User: How can a nanobody grip a surface where aromatic and aliphatic side chains lie among polar and charged ones? My target is a ketosteroid isomerase-like protein from Deinococcales.

Target: MNDQEILNFLRRHLESIYTRDWITYQATTAEDLALYEHFVTPHRQDGLAFHRFMIENSWATGGRSHHLSLLEPRVQWLADGQVAVISYTLMLSLASDSGIEHRSVNETRVIENREGEWQVVHVHKSPAGA

Starting nanobody: EVQLVESGGGLVQPGGSLRLSCAASGFTFSDYTMSWVRQAPGKGLEWIGRIRDDGDIKYNPSLQSLVTISRDNSKNTLYLQMNSLRAEDTATYYCARHGQFPGGEMYWGQGTTVTVSS

In silico complex, binder last:
Amino acid sequence: MNDQEILNFLRRHLESIYTRDWITYQATTAEDLALYEHFVTPHRQDGLAFHRFMIENSWATGGRSHHLSLLEPRVQWLADGQVAVISYTLMLSLASDSGIEHRSVNETRVIENREGEWQVVHVHKSPAGA
Amino acid sequence: EVQLVESGGGLVQPGGSLRLSCAASGFTFSDYTMSWVRQAPGKGLEWIGRIRDDGDIKYNPSLQSLVTISRDNSKNTLYLQMNSLRAEDTATYYCARHGQFPGGEMYWGQGTTVTVSS
């Protein structure tokens, strides 16, 4: 596994969130996920149940054209290449009736190889600015 | 400023019913998806359900036989009716406004506490 391969994994994982693709999201995410998502709640979300409800009921683009940009990604390899810590700014671009809208958030995701399966185990999000 | 104020919590006996209200201000209430969420002591957040601006409702399947969500856009108020309450329904109940956009900010009230006890 190299930087480009884990970034391709990350992109597939992220796309699953915004296309309501629960099968791909579940396959790429650990059941013991810890998630901080400041624009949803100040509380840590543990496991997948609360986040699943958000994916299925709030965040789907509804078929609107969208694009995910990973800005300034940095990969740090730990545990002899069994853990990747990836830090980046995520920019979501959505087509709307009034043009293109952009939202940005800084994210850190920790991805672990668990018995040959790569899974996101931790997510921390913070404001990317105005 | 967005404000959500929950009310109607309190002490109720097992088998009882309770209606919670959430008064909304600082935004166009009818344009937003709204949710009820609860947190039992020492537990994580549990989604109860959401009601969209078009009136479509989705519930947590484990709770849907116990609860009814409604909204009155003329009063800027969200409601949660709970029936056949049990001790396990003891929690702080939060009203929440969804963002209109993926990554849009979600706003929470301070919660109202429901205690189910004899």

Expert: It has to cover the greasy groups without stranding polar ones away from water. The structures and outcomes here are computed predictions, plausible but unconfirmed by measurement. Numbering is sequential along each chain, with no antibody scheme.

Initially, binder framework residues V37, L45, W47 and W108 surround target F50. Binder R50 in CDR2 meets target F53 and N57, while CDR3 reaches target Y18, F39, W59 and R103.

User: Would F101L/G103L tighten or loosen the predicted grip?

Expert: Tighten it, so this variant becomes the working design. In CDR3, L103 replaces glycine's glancing contacts with packing against target Y18, F39, R103 and V105. Binder L101 retains target R103 but loses L94. Filling hydrophobic space plausibly helps, though neither substitution is tested alone.

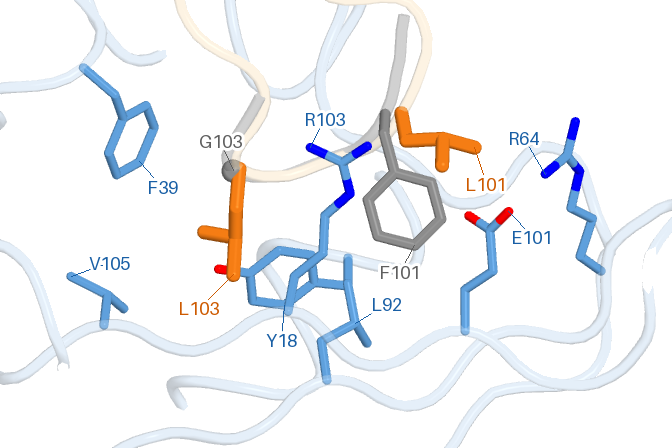
F101L/G103L near target Y18, F39, R103 and V105, with old side chains gray, new ones orange and target residues blue. In every panel, a dashed line is a polar contact in that particular model; only those that persist from model to model count as bonds in the text.

User: Would G99P/G104E/E105K be expected to bind less well than the working design?

Expert: No, it is predicted to bind better, and all three CDR3 substitutions carry forward. Binder P99 gains packing on target S58 and W59, while K105 mostly withdraws from target F39. Salt bridges join binder E104 to target R103 and binder K58 to target E56. Proline may also stiffen the loop, but the contributions cannot be separated.

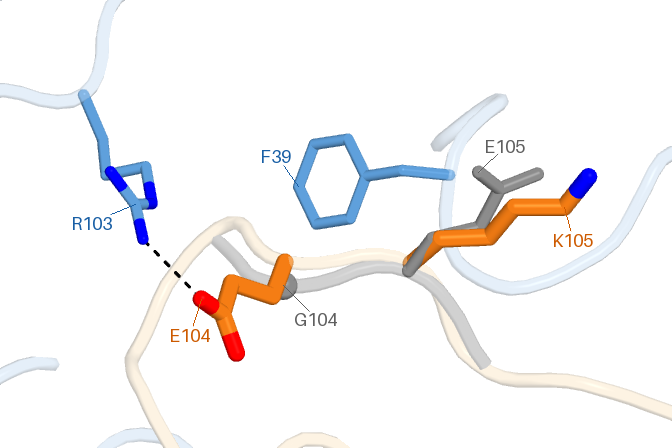
G104E/E105K beside target F39 and R103.

User: Does I57T/P99L/E104G give better modelled affinity?

Expert: No, modelled affinity is poorer, so the working design stands. Binder position 57 in CDR2 makes no lasting contact either way, and L99 still meets target S58 and W59. Both salt bridges disappear, along with binder H98's hydrogen bond to target S58. Those losses may matter collectively.

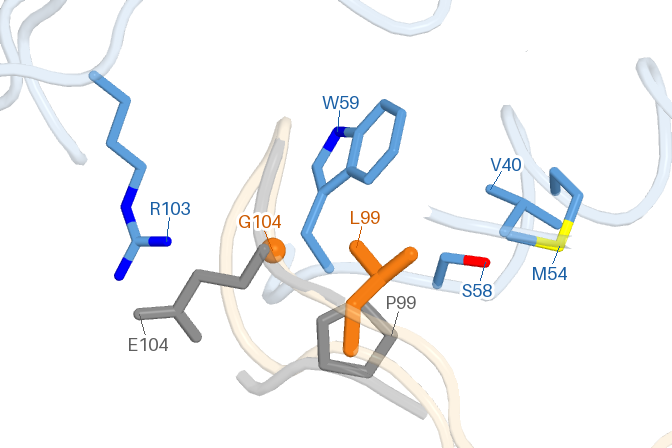
P99L/E104G with target S58, W59 and R103.

User: Is L101D predicted to make the binder less effective?

Expert: Yes, far less effective in the model, and leucine stays. The aspartate keeps contact with target L94 and forms salt bridges with target R64 and R103, but binder E104 loses its bridge, and binder L45 and P102 lose some packing. The acids may compete, and the new ion pairs may not repay the cost of stripping water from aspartate.

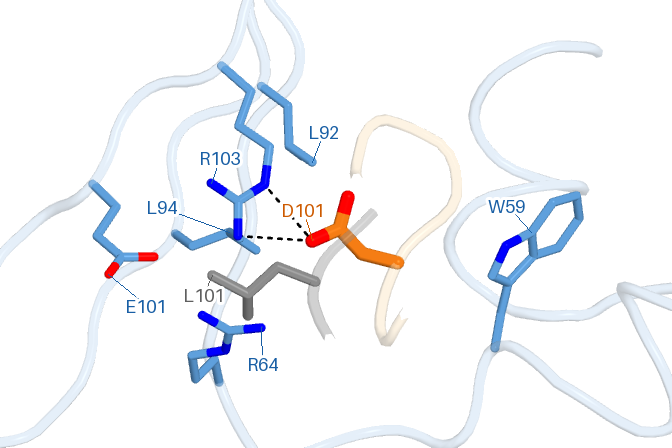
L101D among target R64, L94 and R103.

User: Would S35F/L103W strengthen or weaken the computed hold?

Expert: Weaken it, so neither is kept. Binder F35 in CDR1 rests on target F53 and M54, where serine only grazes F53. Binder W103 spreads further than leucine and hydrogen-bonds to target Y18. However, binder V37 loses target F50, and binder R50 loses target N57. The added bulk may shift the nanobody off its existing supports.

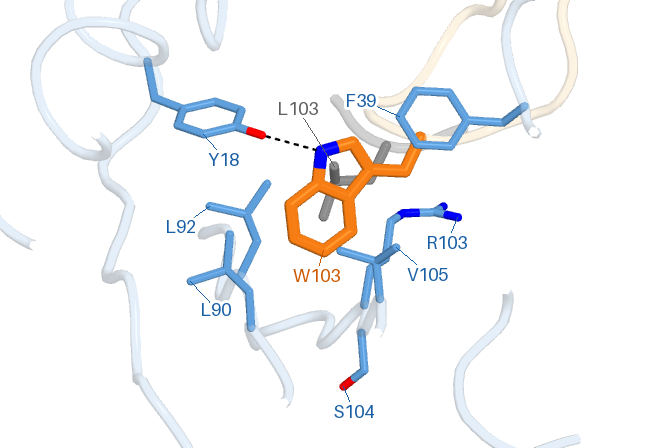
L103W with target Y18, F39, L92 and V105.

User: Would T33L bind less well in the model?

Expert: No, it is expected to bind better and joins the working design. In CDR1, threonine has no stable contact and leucine merely brushes target N57. Binder L101 also picks up target R64, but these small changes do not clearly explain the gain.

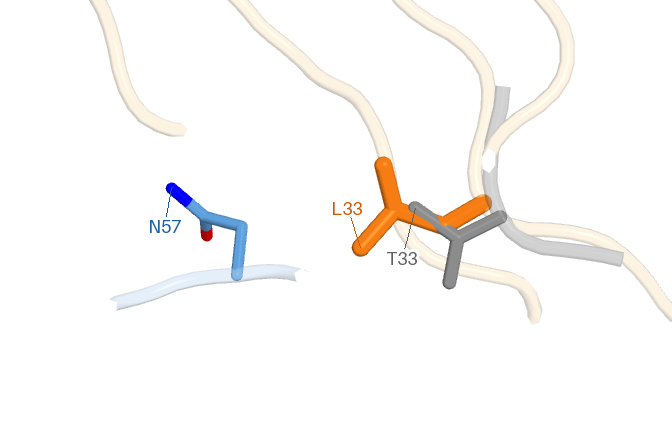
T33L beside target N57.

User: Does P99F/Q100D/L101F/E104G improve predicted affinity?

Expert: No, predicted affinity is much poorer, and the variant is dropped. Binder F99 adds target M54, but D100 only skims the surface and F101 loses leucine's packing on target R64 and R103. The binder's E104 salt bridge goes too, as does its P102 contact with target L92. The loop may accommodate the rings poorly, though four simultaneous substitutions obscure the cause.

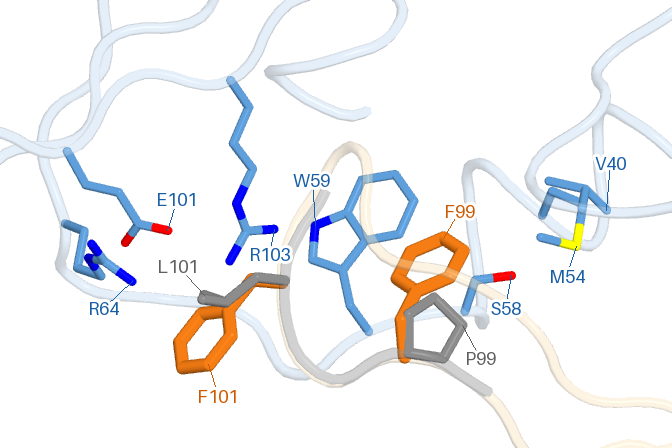
P99F/L101F near target M54, W59, R64 and R103.

User: Does R50E/P102L/L103V/K105T make modelled binding less effective?

Expert: Yes, by a wide predicted margin, so none carries forward. The variant cannot be placed reliably, leaving its contacts unknown. It reverses the charge of binder R50, which hydrogen-bonds to target N57, and reshapes binder P102 and L103, which together cover target Y18, F39, W59 and L92. Disturbing both regions may be too much.

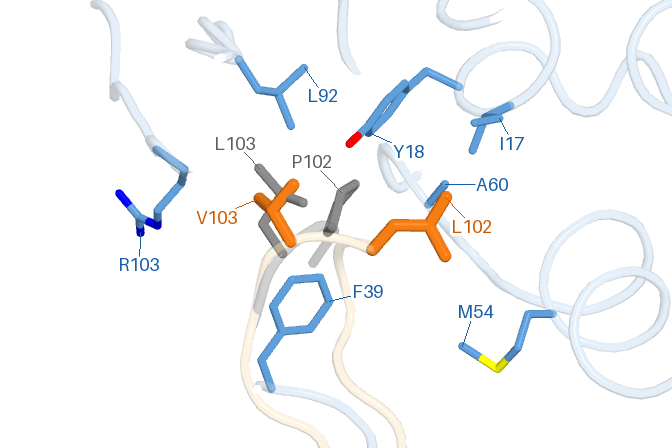
P102L/L103V with target Y18, F39 and L92.

User: Would R50I/H98A/P102Y/L103I tighten or loosen the expected grip?

Expert: Loosen it greatly, leaving the working design unchanged. Binder Y102 gains hydrogen bonds to target E37 and K125, but binder I50 and A98 give up side-chain hydrogen bonds to target N57 and S58. Binder I103 covers less than leucine, and V37 and L45 come off target F50. The new bonds apparently cannot offset the losses.

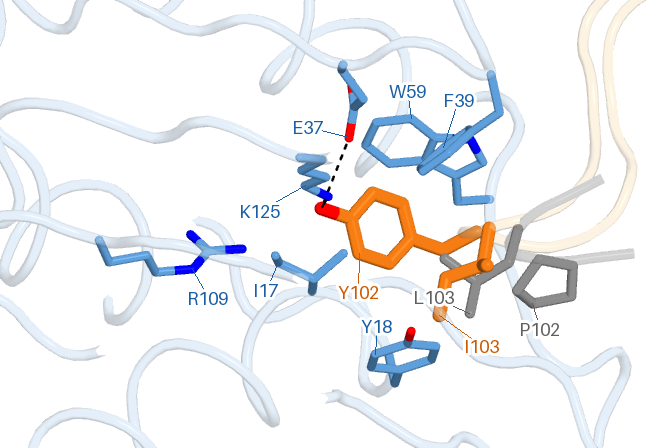
P102Y/L103I near target Y18, E37, F39 and K125.

User: Would K58N be predicted to bind less well?

Expert: Yes, predicted binding is weaker, so it is not adopted here. In CDR2, lysine pairs with target E56, whereas neutral asparagine only grazes target N57. Losing that salt bridge is the likely cost.

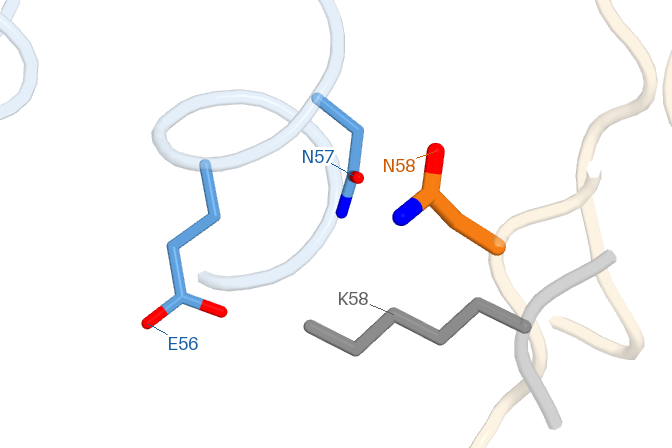
K58N beside target E56 and N57.

User: Does D53P/K58N/Q100P/E104G give better computed affinity?

Expert: Yes, computed affinity is better, and this becomes the working design. The contacts do not explain it: both salt bridges vanish, binder L101 leaves target R64, and neither new proline steadily touches the target. The prolines may preorganize CDR2 and CDR3. Evidently K58N, unfavorable alone, can belong to a favorable combination.

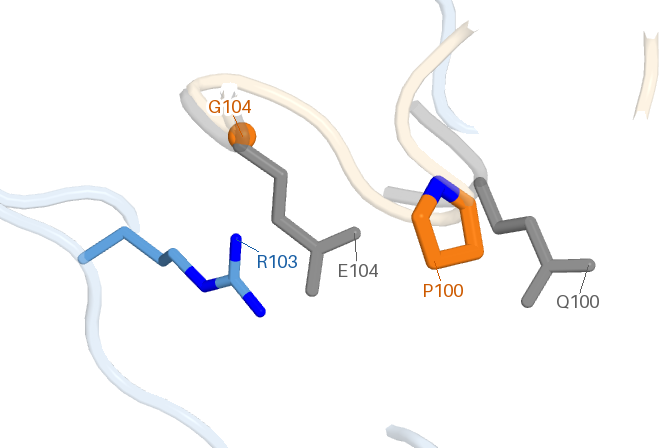
Q100P/E104G with target R103.

User: Is L33F/S35R/L103Y expected to render the binder less effective?

Expert: Yes, much less effective by prediction, and it is set aside. No dependable binding arrangement emerges. In the working design, binder S35 lies against target F53, and binder L103 fits among target Y18, F39, L92, R103 and V105. Larger side chains, one of them charged, could crowd these spots, but that is conjecture.

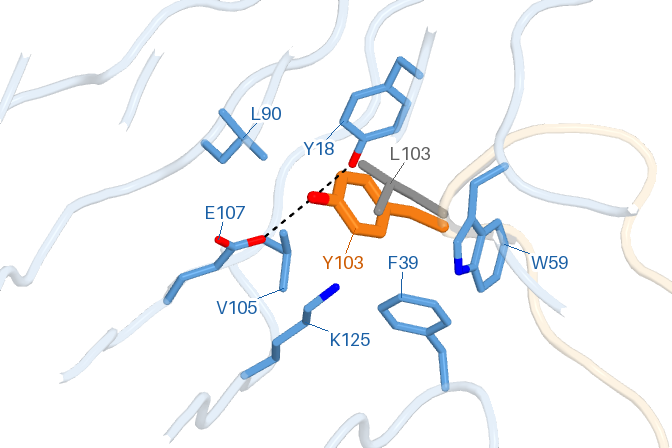
L103Y with target Y18, F39 and V105.

User: Would R50S firm up or slacken the modelled grip?

Expert: Slacken it sharply, so arginine stays. Serine still touches target F53 but loses both the packing and the hydrogen bond with target N57. Binder S35 also loses target F53. This lone substitution suggests that arginine's long reach and polar tip suit this helix.

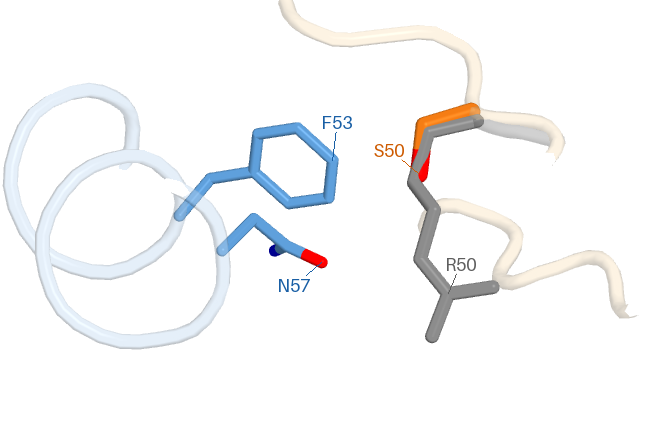
R50S beside target F53 and N57.

User: Would M106G bind less well, by prediction?

Expert: Yes, it is predicted to bind far less well, and methionine is retained. This CDR3 position keeps its backbone hydrogen bond with target F39 but no longer covers target V40 and M54. Binder P99 also leaves target S58 and W59. Despite new contacts elsewhere, glycine probably leaves a cavity and a floppier loop.

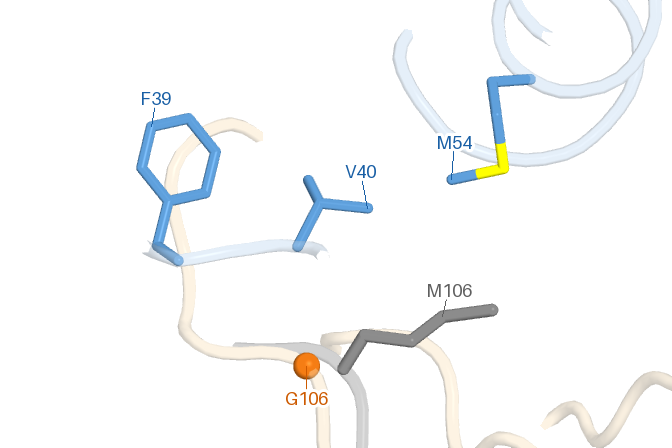
M106G with target F39, V40 and M54.

User: Does L33W raise the expected affinity?

Expert: No, expected affinity falls steeply, so leucine remains. Tryptophan presses against target N57, W59 and A60, where leucine hardly reaches N57. Meanwhile, binder H98 trades its target F53 packing and S58 hydrogen bond for a bond to the target's N57 backbone. The large ring may displace a more useful neighbor.

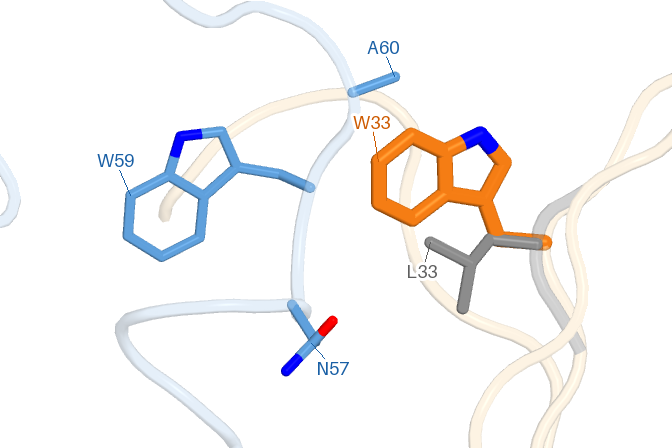
L33W against target N57, W59 and A60.

User: Does L101Q make predicted binding less effective?

Expert: No, it is predicted to be about equally effective, and the working design keeps leucine. Glutamine exchanges packing on target R103 for faint contacts there and nearby. This suggests that the position tolerates a neutral polar group, and that aspartate's penalty involves its charge or shape.

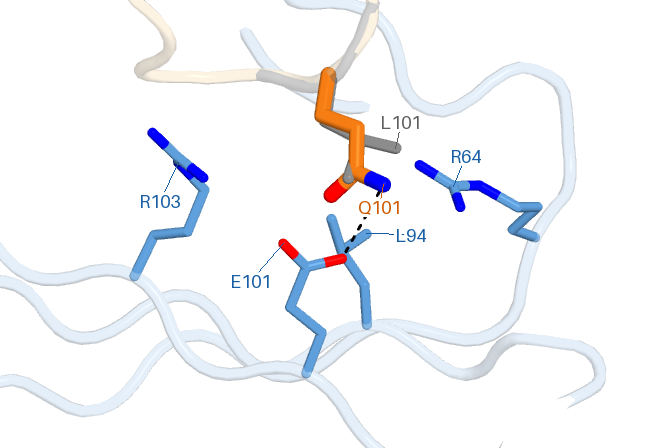
L101Q near target L94, E101 and R103.

User: Which design comes out best overall?

Expert: The one carrying T33L/D53P/K58N/G99P/Q100P/F101L/G103L/E105K, with position 104 back at glycine. It is predicted to bind far better than the starting nanobody, with a confidently modelled interface.

Final sequence: EVQLVESGGGLVQPGGSLRLSCAASGFTFSDYLMSWVRQAPGKGLEWIGRIRPDGDINYNPSLQSLVTISRDNSKNTLYLQMNSLRAEDTATYYCARHPPLPLGKMYWGQGTTVTVSS

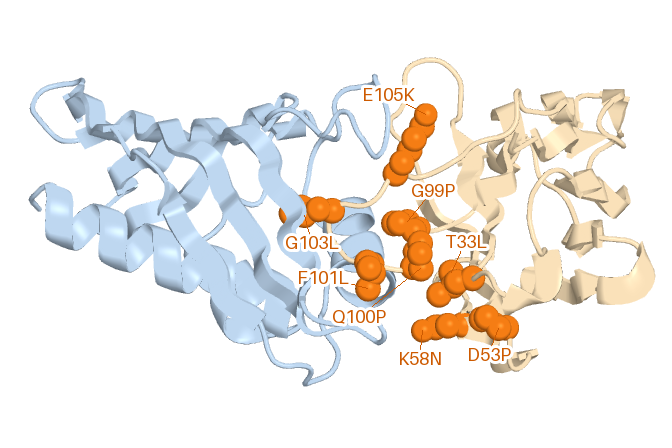
The final complex, with the target pale blue, the binder pale orange and side chains that differ from the start as orange spheres.

User: What does this target want from a binder?

Expert: The predictions favor well-fitted hydrophobic packing supported by hydrogen bonds. Binder V37, L45, W47 and W108 supply aliphatic and aromatic cover for target F50. The binder's long R50 reaches target N57, its H98 bonds to target S58, and both rest on target F53. Binder M106 combines a backbone bond to target F39 with a nonpolar side chain over target V40 and M54.

Compact binder residues P99, P102 and L103 cover the patch around target Y18, F39, W59 and L92, although their support comes from combined substitutions, as does that for prolines at binder positions 53 and 100. Leucine is favored at binder position 33, while 101 accepts leucine or glutamine.

On the binder, the predictions argue against trimming R50 or M106, placing aspartate at 101 or tryptophan at 33, and, less certainly, adding bulk at 35 and 103. Extra contacts or salt bridges are not expected to help when they come at the expense of the established fit.